# Residue replacements in a minibinder against Csm2

The target is the CRISPR system Cms protein Csm2 from Clostridia.

Target sequence: MIGAIKSINLKKNKGVIILLNSGIRDKSNEAKIKQYEFDQRSLVRNLRFNDLCDRFADIDVEFNAQPNSRKVEIITRVFENESSKFFRLNVLALNKDKYDEFCEHAESYANRLKLGEVTTSMIRRIYSRIMSAQNVTDVKMLRPHFAYLSGRNEDKYILRGFMALLDDLVRSMEIDNKKHLNNFKQFMEAIVAYRKYVGDDK

Starting binder sequence: MSEKEKAYDYVDKILEKMSKLGAKSPETFRLSLEAKNEIFRIVEKYIDKGNYAKLRKLVMEVFEDFEKLVKEVEERLQ

A model of the two together, with the target as the first chain:
């Protein structure tokens, strides 16, 4: 099964994985979001608990559940979310050959944000400031705000991963590159649009 | 609500007021970016130390200086 890290409780050395396909369209019961608890015993020998809790990247996990349980038996693999990876490689220089793939990743990532309880309201706090930016320097000056939002939301790992993605994209932008600025704004517009599309954000 | 969460809520209220004032023109927007970044540095320095009274005082001082600058810009744009 493939899931995302939803939360980690460092005091109890426990965490929650959310099943990524639990909100798939055409399911009869969209309220069936499946969550699985894990602890230090759920990790393979080479995987440390800190590899999951101190990262600011969008992390997905491959895991097995215990029989008839919402408990993780074992996390076998940890990897970067495929949509997040696509955005890091492609957003600033997005060509039209990849536009359909971009839209598929934007919808997939918006579903991830929904499962992580990242609402349109949370996204709009930074979205309006990004849209008001007139140049790359204005956008780079927003990086402390991404850090602030991550610091304020220590237990919201999907939100922190989104802020880390924004920071990486903005850090990679070239000064005076209007194409980078416009493509970054288009990326943000797509995330907001698909976040509304994939469901209620209450 | 913890005292830490109350301090964050105070900061968020100030940031929202700054966003409204900064939306008035391109110049006030850039002033708001600079002022907010000073607030984020204050939060980084004091939030985990538990010195919430000093945090609130310094944040308010930044806001008051920003508000004064916005008024000066508005007067020039008349």
């Amino acid at each position: 099964m493939i899931g995302a890290i939803k939360s980690i409780n460092l005091k109890k050395n426990k965490g929650v994985i959310i099943l990524l396909n639990s909100g798939i369209r055409d399911k009869s019961n969209e309220a069936k979001i499946k969550q699985y608890e894990f602890d230090q015993r759920s990790l393979v020998r080479n995987l440390r608990f800190n590899d999951l809790c101190d990262r600011f990247a969008d992390i997905d996990v491959e895991f097995n559940a215990q029989p008839n349980s919402r408990k993780v038996e074992i996390i076998t693999r940890v990897f970067e979310n495929e949509s997040s990876k696509f955005f890091r490689l492609n957003v600033l220089a997005l060509n039209k050959d990849k536009y359909d793939e971009f839209c598929e990743h934007a919808e997939s990532y918006a579903n991830r944000l929904k499962l992580g309880e990242v609402t349109t309201s949370m996204i709009r706090r930074i979205y309006s400031r990004i849209m008001s930016a007139q140049n790359v320097t204005d956008v780079k000056m927003l990086r402390p705000h991404f850090a602030y939002l991550s610091g304020r939301n220590e237990d919201k790992y999907i939100l922190r991963g989104f802020m880390a993605l924004l920071d990486d994209l903005v850090r990679s932008m070239e000064i005076d590159n209007k194409k980078h600025l416009n493509n970054f704004k288009q990326f943000m517009e797509a995330i907001v649009a698909y976040r509304k599309y994939v469901g209620d954000d209450k | 609500m913890s005292e830490k969460e109350k301090a964050y809520d105070y900061v968020d209220k100030i940031l929202e007021k700054m966003s409204k004032l900064g939306a008035k023109s391109p110049e006030t927007f850039r002033l708001s970016l600079e002022a907010k970044n000073e607030i984020f540095r204050i939060v980084e320095k004091y939030i985990d130390k538990g010195n919430y009274a000093k945090l609130r005082k310094l944040v308010m001082e930044v806001f008051e200086d920003f508000e004064k600058l916005v008024k000066e810009v508005e007067e020039r744009l008349q």

All structures here are computed, and every effect on binding is a prediction drawn from them, not a measurement.

Step 1. Compared with the baseline (the best design so far, initially the starting one), the binder carrying Arg30 to Asn shows a loss of predicted affinity. Arg30, on binder helix 2, forms a salt bridge with target Asp138, whereas the shorter, neutral Asn finds no lasting partner. Losing the charge pair probably explains the result, and Arg30 stays.

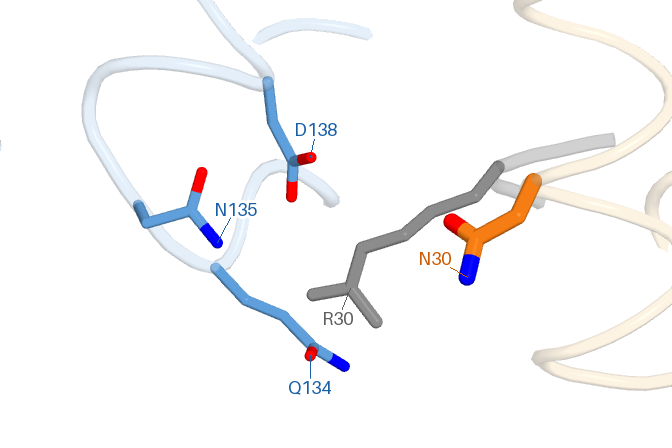
Binder Arg30 to Asn near target Gln134, Asn135 and Asp138, with the old side chain gray, the new one orange and target residues blue. Throughout, dashed lines are the polar contacts of just the one model drawn; the text follows the consensus of the predictions, so the two can differ.

Step 2. Against the same baseline, Phe40 to Ile sharply lowers predicted affinity. Phe40, on helix 2, rests against target Pro144, His145 and Tyr148, while the Ile variant cannot be placed reliably on the target. A smaller, β-branched side chain may be unable to cover the surface that the flat ring does. Phe40 is retained.

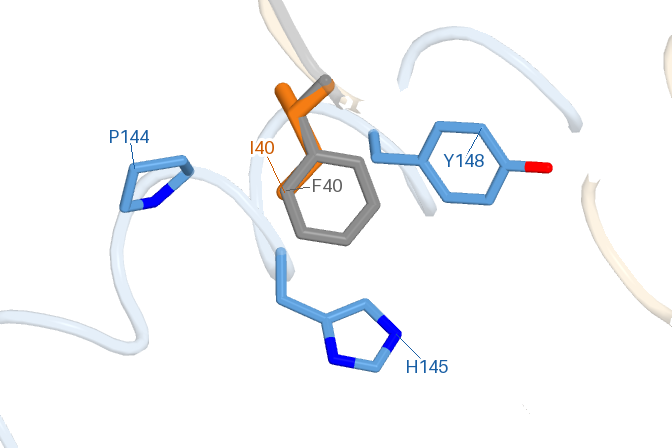
Phe40 to Ile, overlaid on the earlier design's pose, with target Pro144, His145 and Tyr148.

Step 3. For Phe40 to Asn, the prediction is a large regression from the baseline. The packing against target Pro144, His145 and Tyr148 gives way to an uncertain binding mode. A small polar amide is presumably a poor partner for these three rings, and the replacement is dropped.

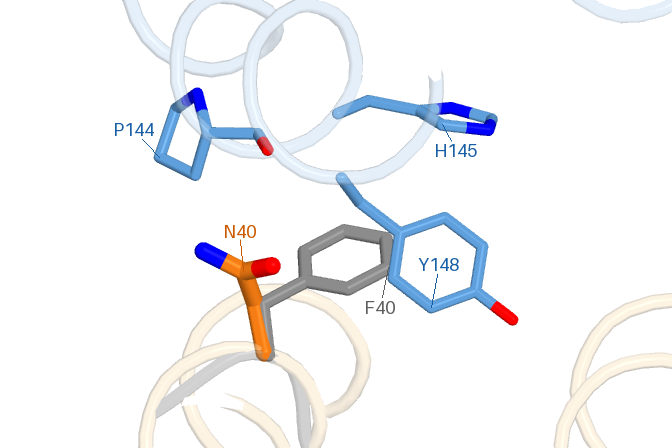
Phe40 to Asn, overlaid on the earlier design's pose, with target Pro144, His145 and Tyr148.

Step 4. With Leu15 to Met, binding is expected to be far looser than at baseline. Leu15, on binder helix 1, lies against target Tyr148. Met is also hydrophobic, though unbranched and more flexible, yet the variant yields no dependable complex, so contacts cannot explain the size of the loss. The baseline stands.

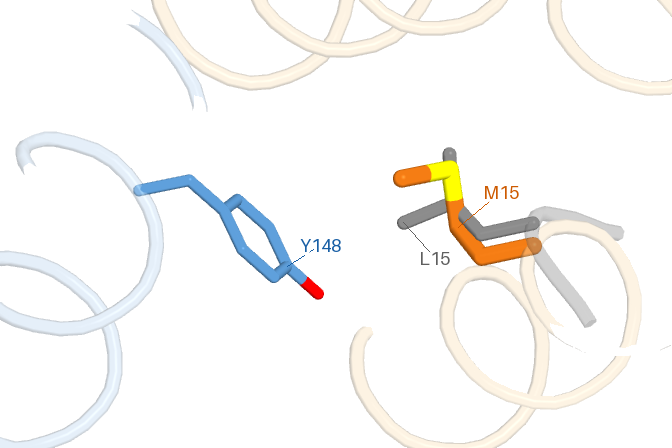
Leu15 to Met beside target Tyr148.

Step 5. Relative to the baseline, the binder carrying Tyr8 to Phe, Asp9 to Asn and Phe40 to Leu shows a large loss of predicted affinity. On helix 1, Tyr8 touches target Tyr148 and Arg152, and Asp9 pairs with that arginine. The replacements remove a hydroxyl, a negative charge and the ring at position 40 at once, and no clear binding mode emerges. None can be blamed individually, and all are discarded.

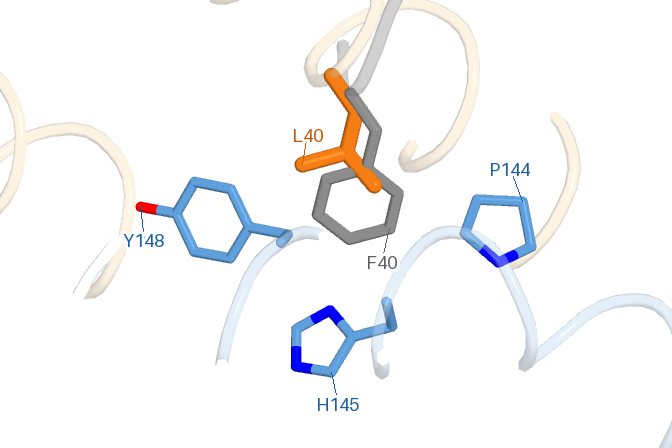
Phe40 to Leu with target Pro144, His145 and Tyr148.

Step 6. From the unchanged baseline, Val11 to Ala greatly lowers modelled affinity. Val11, on helix 1, is one of several binder side chains around target Tyr148, and the Ala variant has no well-defined position on the target. Removing two methyl groups may leave too little nonpolar bulk here. The replacement is not kept.

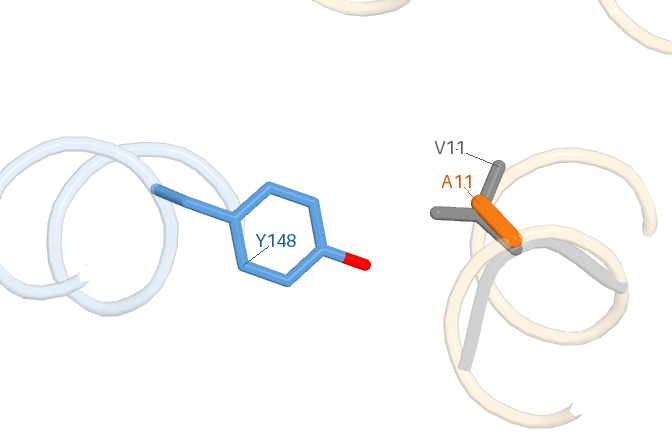
Val11 to Ala, overlaid on the earlier design's pose, with target Tyr148.

Step 7. For Gly22 to Gln, the prediction is an improvement on the baseline. Neither residue at this helix 1 position touches the target consistently, so contacts do not explain the gain. Gln favors a helix more than Gly does and may steady the binder's own fold. Gln22 joins the baseline.

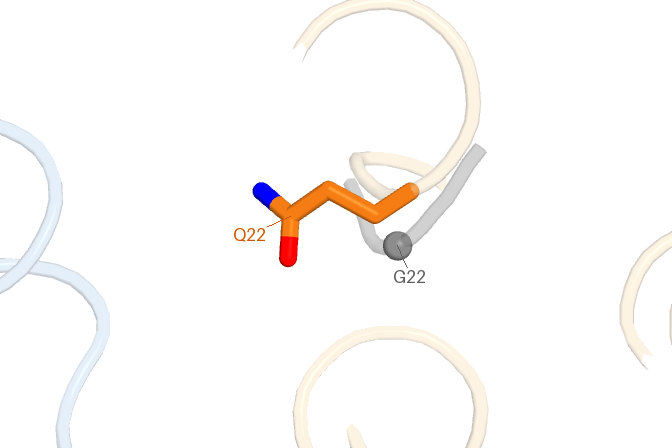
Gly22 to Gln, with no target residue close enough to be drawn.

Step 8. With Ser19 to Asp, binding is expected to be tighter than in the new baseline. Ser19, on helix 1, has no regular partner, whereas Asp19 forms a salt bridge with target Arg129. Binder Arg30 also gains a hydrogen bond to target Gln134. The acid plausibly helps by offering an opposite charge to Arg129, which lies near the binder's positive Lys36. Asp19 is carried forward.

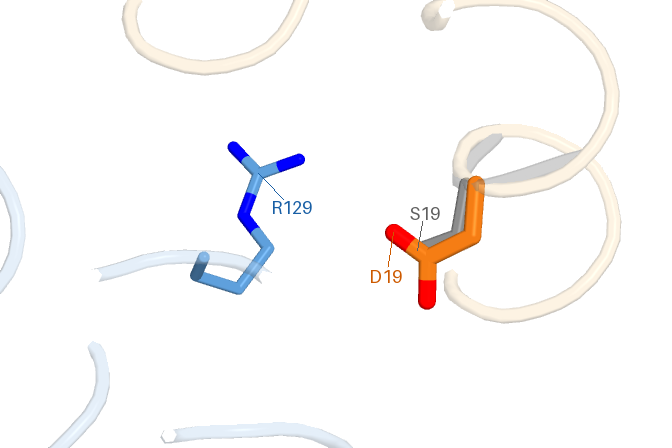
Ser19 to Asp beside target Arg129.

Step 9. Compared with that baseline, the binder carrying Tyr8 to Phe, Asp12 to Gln and Phe40 to Met shows a steep loss of predicted affinity. Asp12, on helix 1, makes a hydrogen bond to target Tyr148 and a salt bridge to target Arg152, while binder Tyr8 and Phe40 both lean on Tyr148. The variant cannot be positioned with confidence. Losing the charge, the ring or the hydroxyl could each contribute, and none of the replacements is kept.

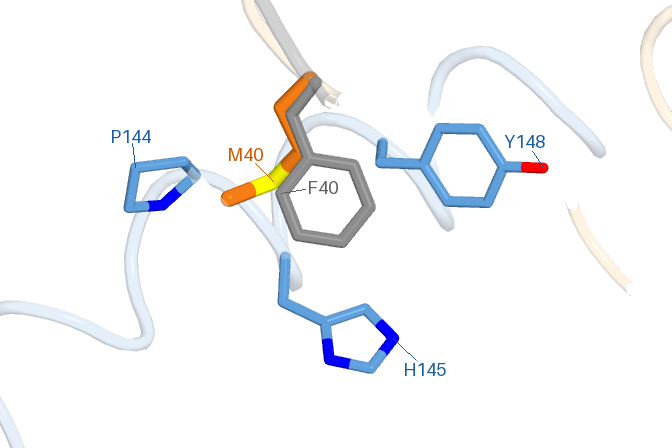
Phe40 to Met, overlaid on the earlier design's pose, with target Pro144, His145 and Tyr148.

Step 10. Against the same baseline, Leu15 to Phe strongly lowers predicted affinity. Leu15 contacts target Tyr148, but the Phe variant gives no trustworthy arrangement to compare. The larger, rigid ring may be hard to accommodate among its present neighbors. The baseline is unchanged.

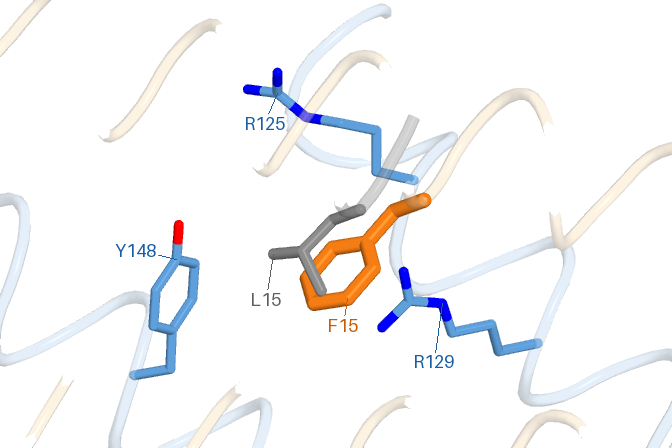
Leu15 to Phe with target Arg125, Arg129 and Tyr148.

Step 11. For Phe40 to Leu alone, the prediction is a regression from the baseline. Leu40 still meets target Pro144, His145 and Tyr148, but binder Arg30 loses its hydrogen bond to target Gln134, and binder Lys36 no longer rests on target Arg129. Leu appears to mimic the ring better than Ile or Asn does, though it may seat helix 2 differently. Phe40 stays.

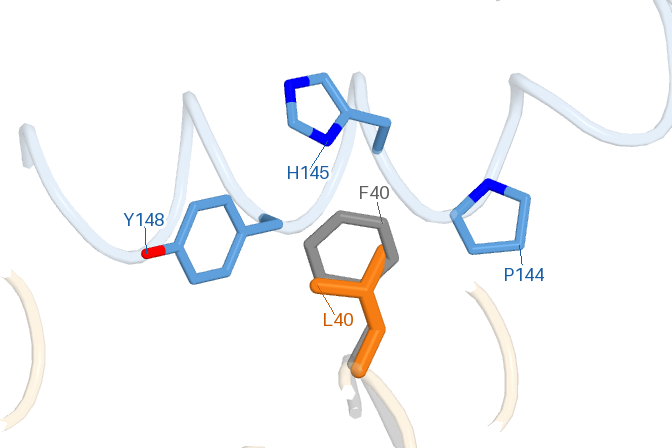
Phe40 to Leu beside target Pro144, His145 and Tyr148.

Step 12. With Phe29 to Ile, binding is expected to be looser than at baseline. Phe29, on helix 2, spreads across target Arg129, Ser132, Ala133 and Asp138, whereas Ile29 only grazes Ser132. Binder Pro26 and Arg30 also lose their contacts with target Gln134. The ring's breadth seems to anchor this end of the helix, and Phe29 is retained.

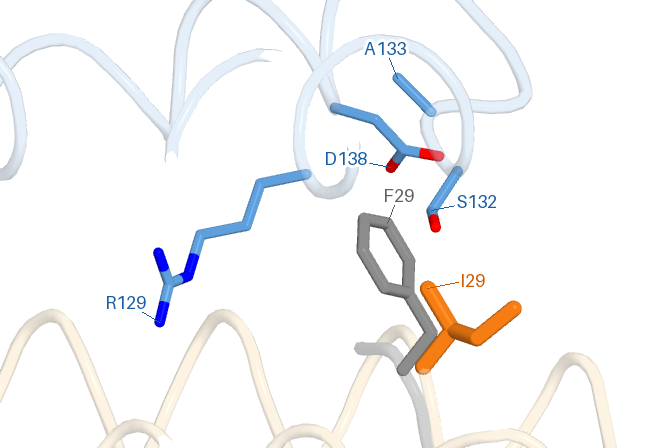
Phe29 to Ile with target Arg129, Ser132, Ala133 and Asp138.

Step 13. Relative to the baseline, the binder carrying Leu15 to Tyr shows a large loss of predicted affinity. The leucine's contact with target Tyr148 again gives way to an unresolved complex. Met, Phe and Tyr all fare badly as single replacements, which suggests that these surroundings suit the shape of Leu. Tyr15 is dropped.

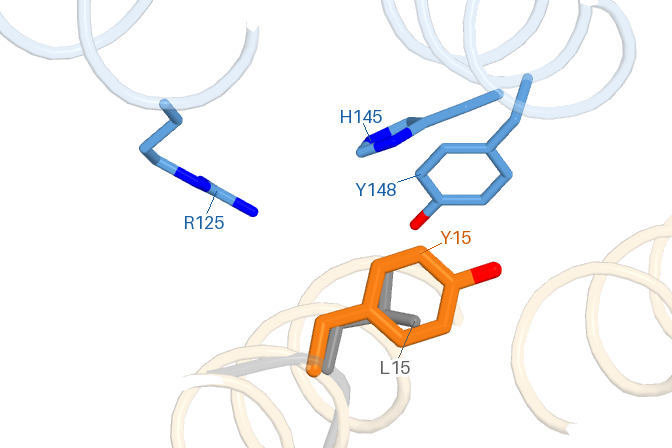
Leu15 to Tyr, overlaid on the earlier design's pose, with target Arg125, His145 and Tyr148.

Step 14. Against the same baseline, Lys36 to Glu raises predicted affinity. Lys36, on helix 2, holds a positive charge next to target Arg129, whereas Glu36 forms salt bridges with both target Arg125 and Arg129. Binder Asp19 adds salt bridges to target Arg124 and Arg125, and binder Leu15 leaves target Tyr148 while gaining a backbone hydrogen bond to Arg125. Turning repulsion into attraction is the likely cause, and Glu36 enters the baseline.

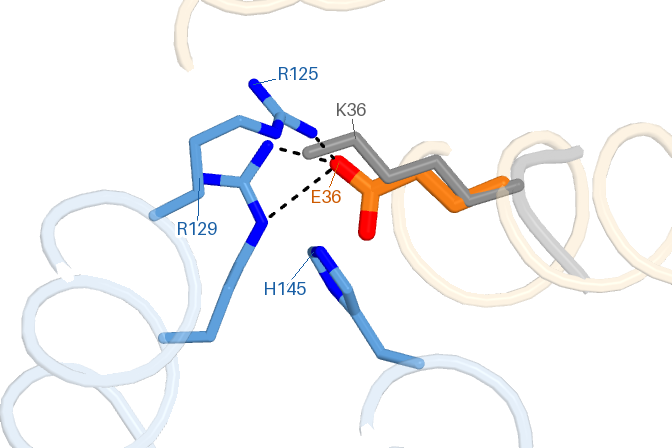
Lys36 to Glu with target Arg125, Arg129 and His145.

Step 15. For Val11 to Phe, Leu15 to Phe and Glu36 to Asp together, the prediction is an improvement on that baseline. Phe11 only brushes target Tyr148, but Phe15 lies against both it and target Arg125. The shorter Asp36 keeps both salt bridges, and binder Ser32 gains a hydrogen bond to target Arg129. In exchange, the binder loses the salt bridges from Asp9 to target Arg152 and from Asp19 to target Arg124, along with the hydrogen bond from Asp12 to Tyr148. The contrast with step 10 suggests that Phe15 depends on the residues at positions 11 or 36, although no single replacement can be credited. All three are kept.

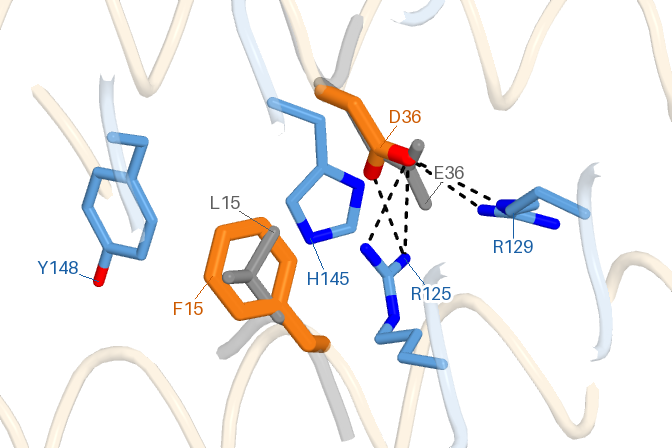
Glu36 to Asp and Leu15 to Phe with target Arg125, Arg129, His145 and Tyr148.

The design from step 15 is the best overall, differing from the start by Phe11, Phe15, Asp19, Gln22 and Asp36. Its predicted binding is far better than that of the starting design, and its interface is modelled with confidence.

Final binder sequence: MSEKEKAYDYFDKIFEKMDKLQAKSPETFRLSLEADNEIFRIVEKYIDKGNYAKLRKLVMEVFEDFEKLVKEVEERLQ

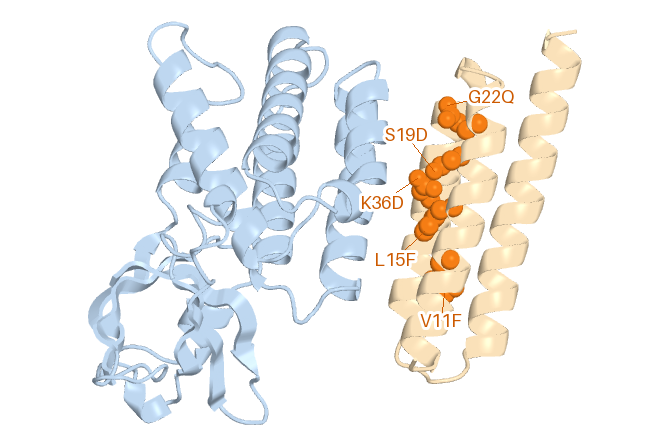
The whole final complex, with the target pale blue, the binder pale orange and side chains that differ from the start as orange spheres.

The predictions favor a binder with two aromatic anchors: Phe40 against target Pro144, His145 and Tyr148, and Phe29 across the patch around target Ser132. Binder Tyr8, Phe15 and Val43 complete the packing around Tyr148. Binder Leu33 covers target Asp138 and Met141, and binder Asn37 hydrogen-bonds to the Met141 backbone, though neither position is varied here.

They also favor matched charges: acids at binder positions 19 and 36 facing target Arg125 and Arg129, and Arg30 facing target Asp138, with binder Asp12 remaining paired to target Arg152. Away from the interface, Gln is preferred to Gly at position 22. The choices to avoid in the binder are Lys at 36, a short neutral residue at 30, smaller nonaromatic residues at 29 or 40, and Ala at 11. A ring at position 15 is favored only in combination, as Phe alongside Phe11 and Asp36.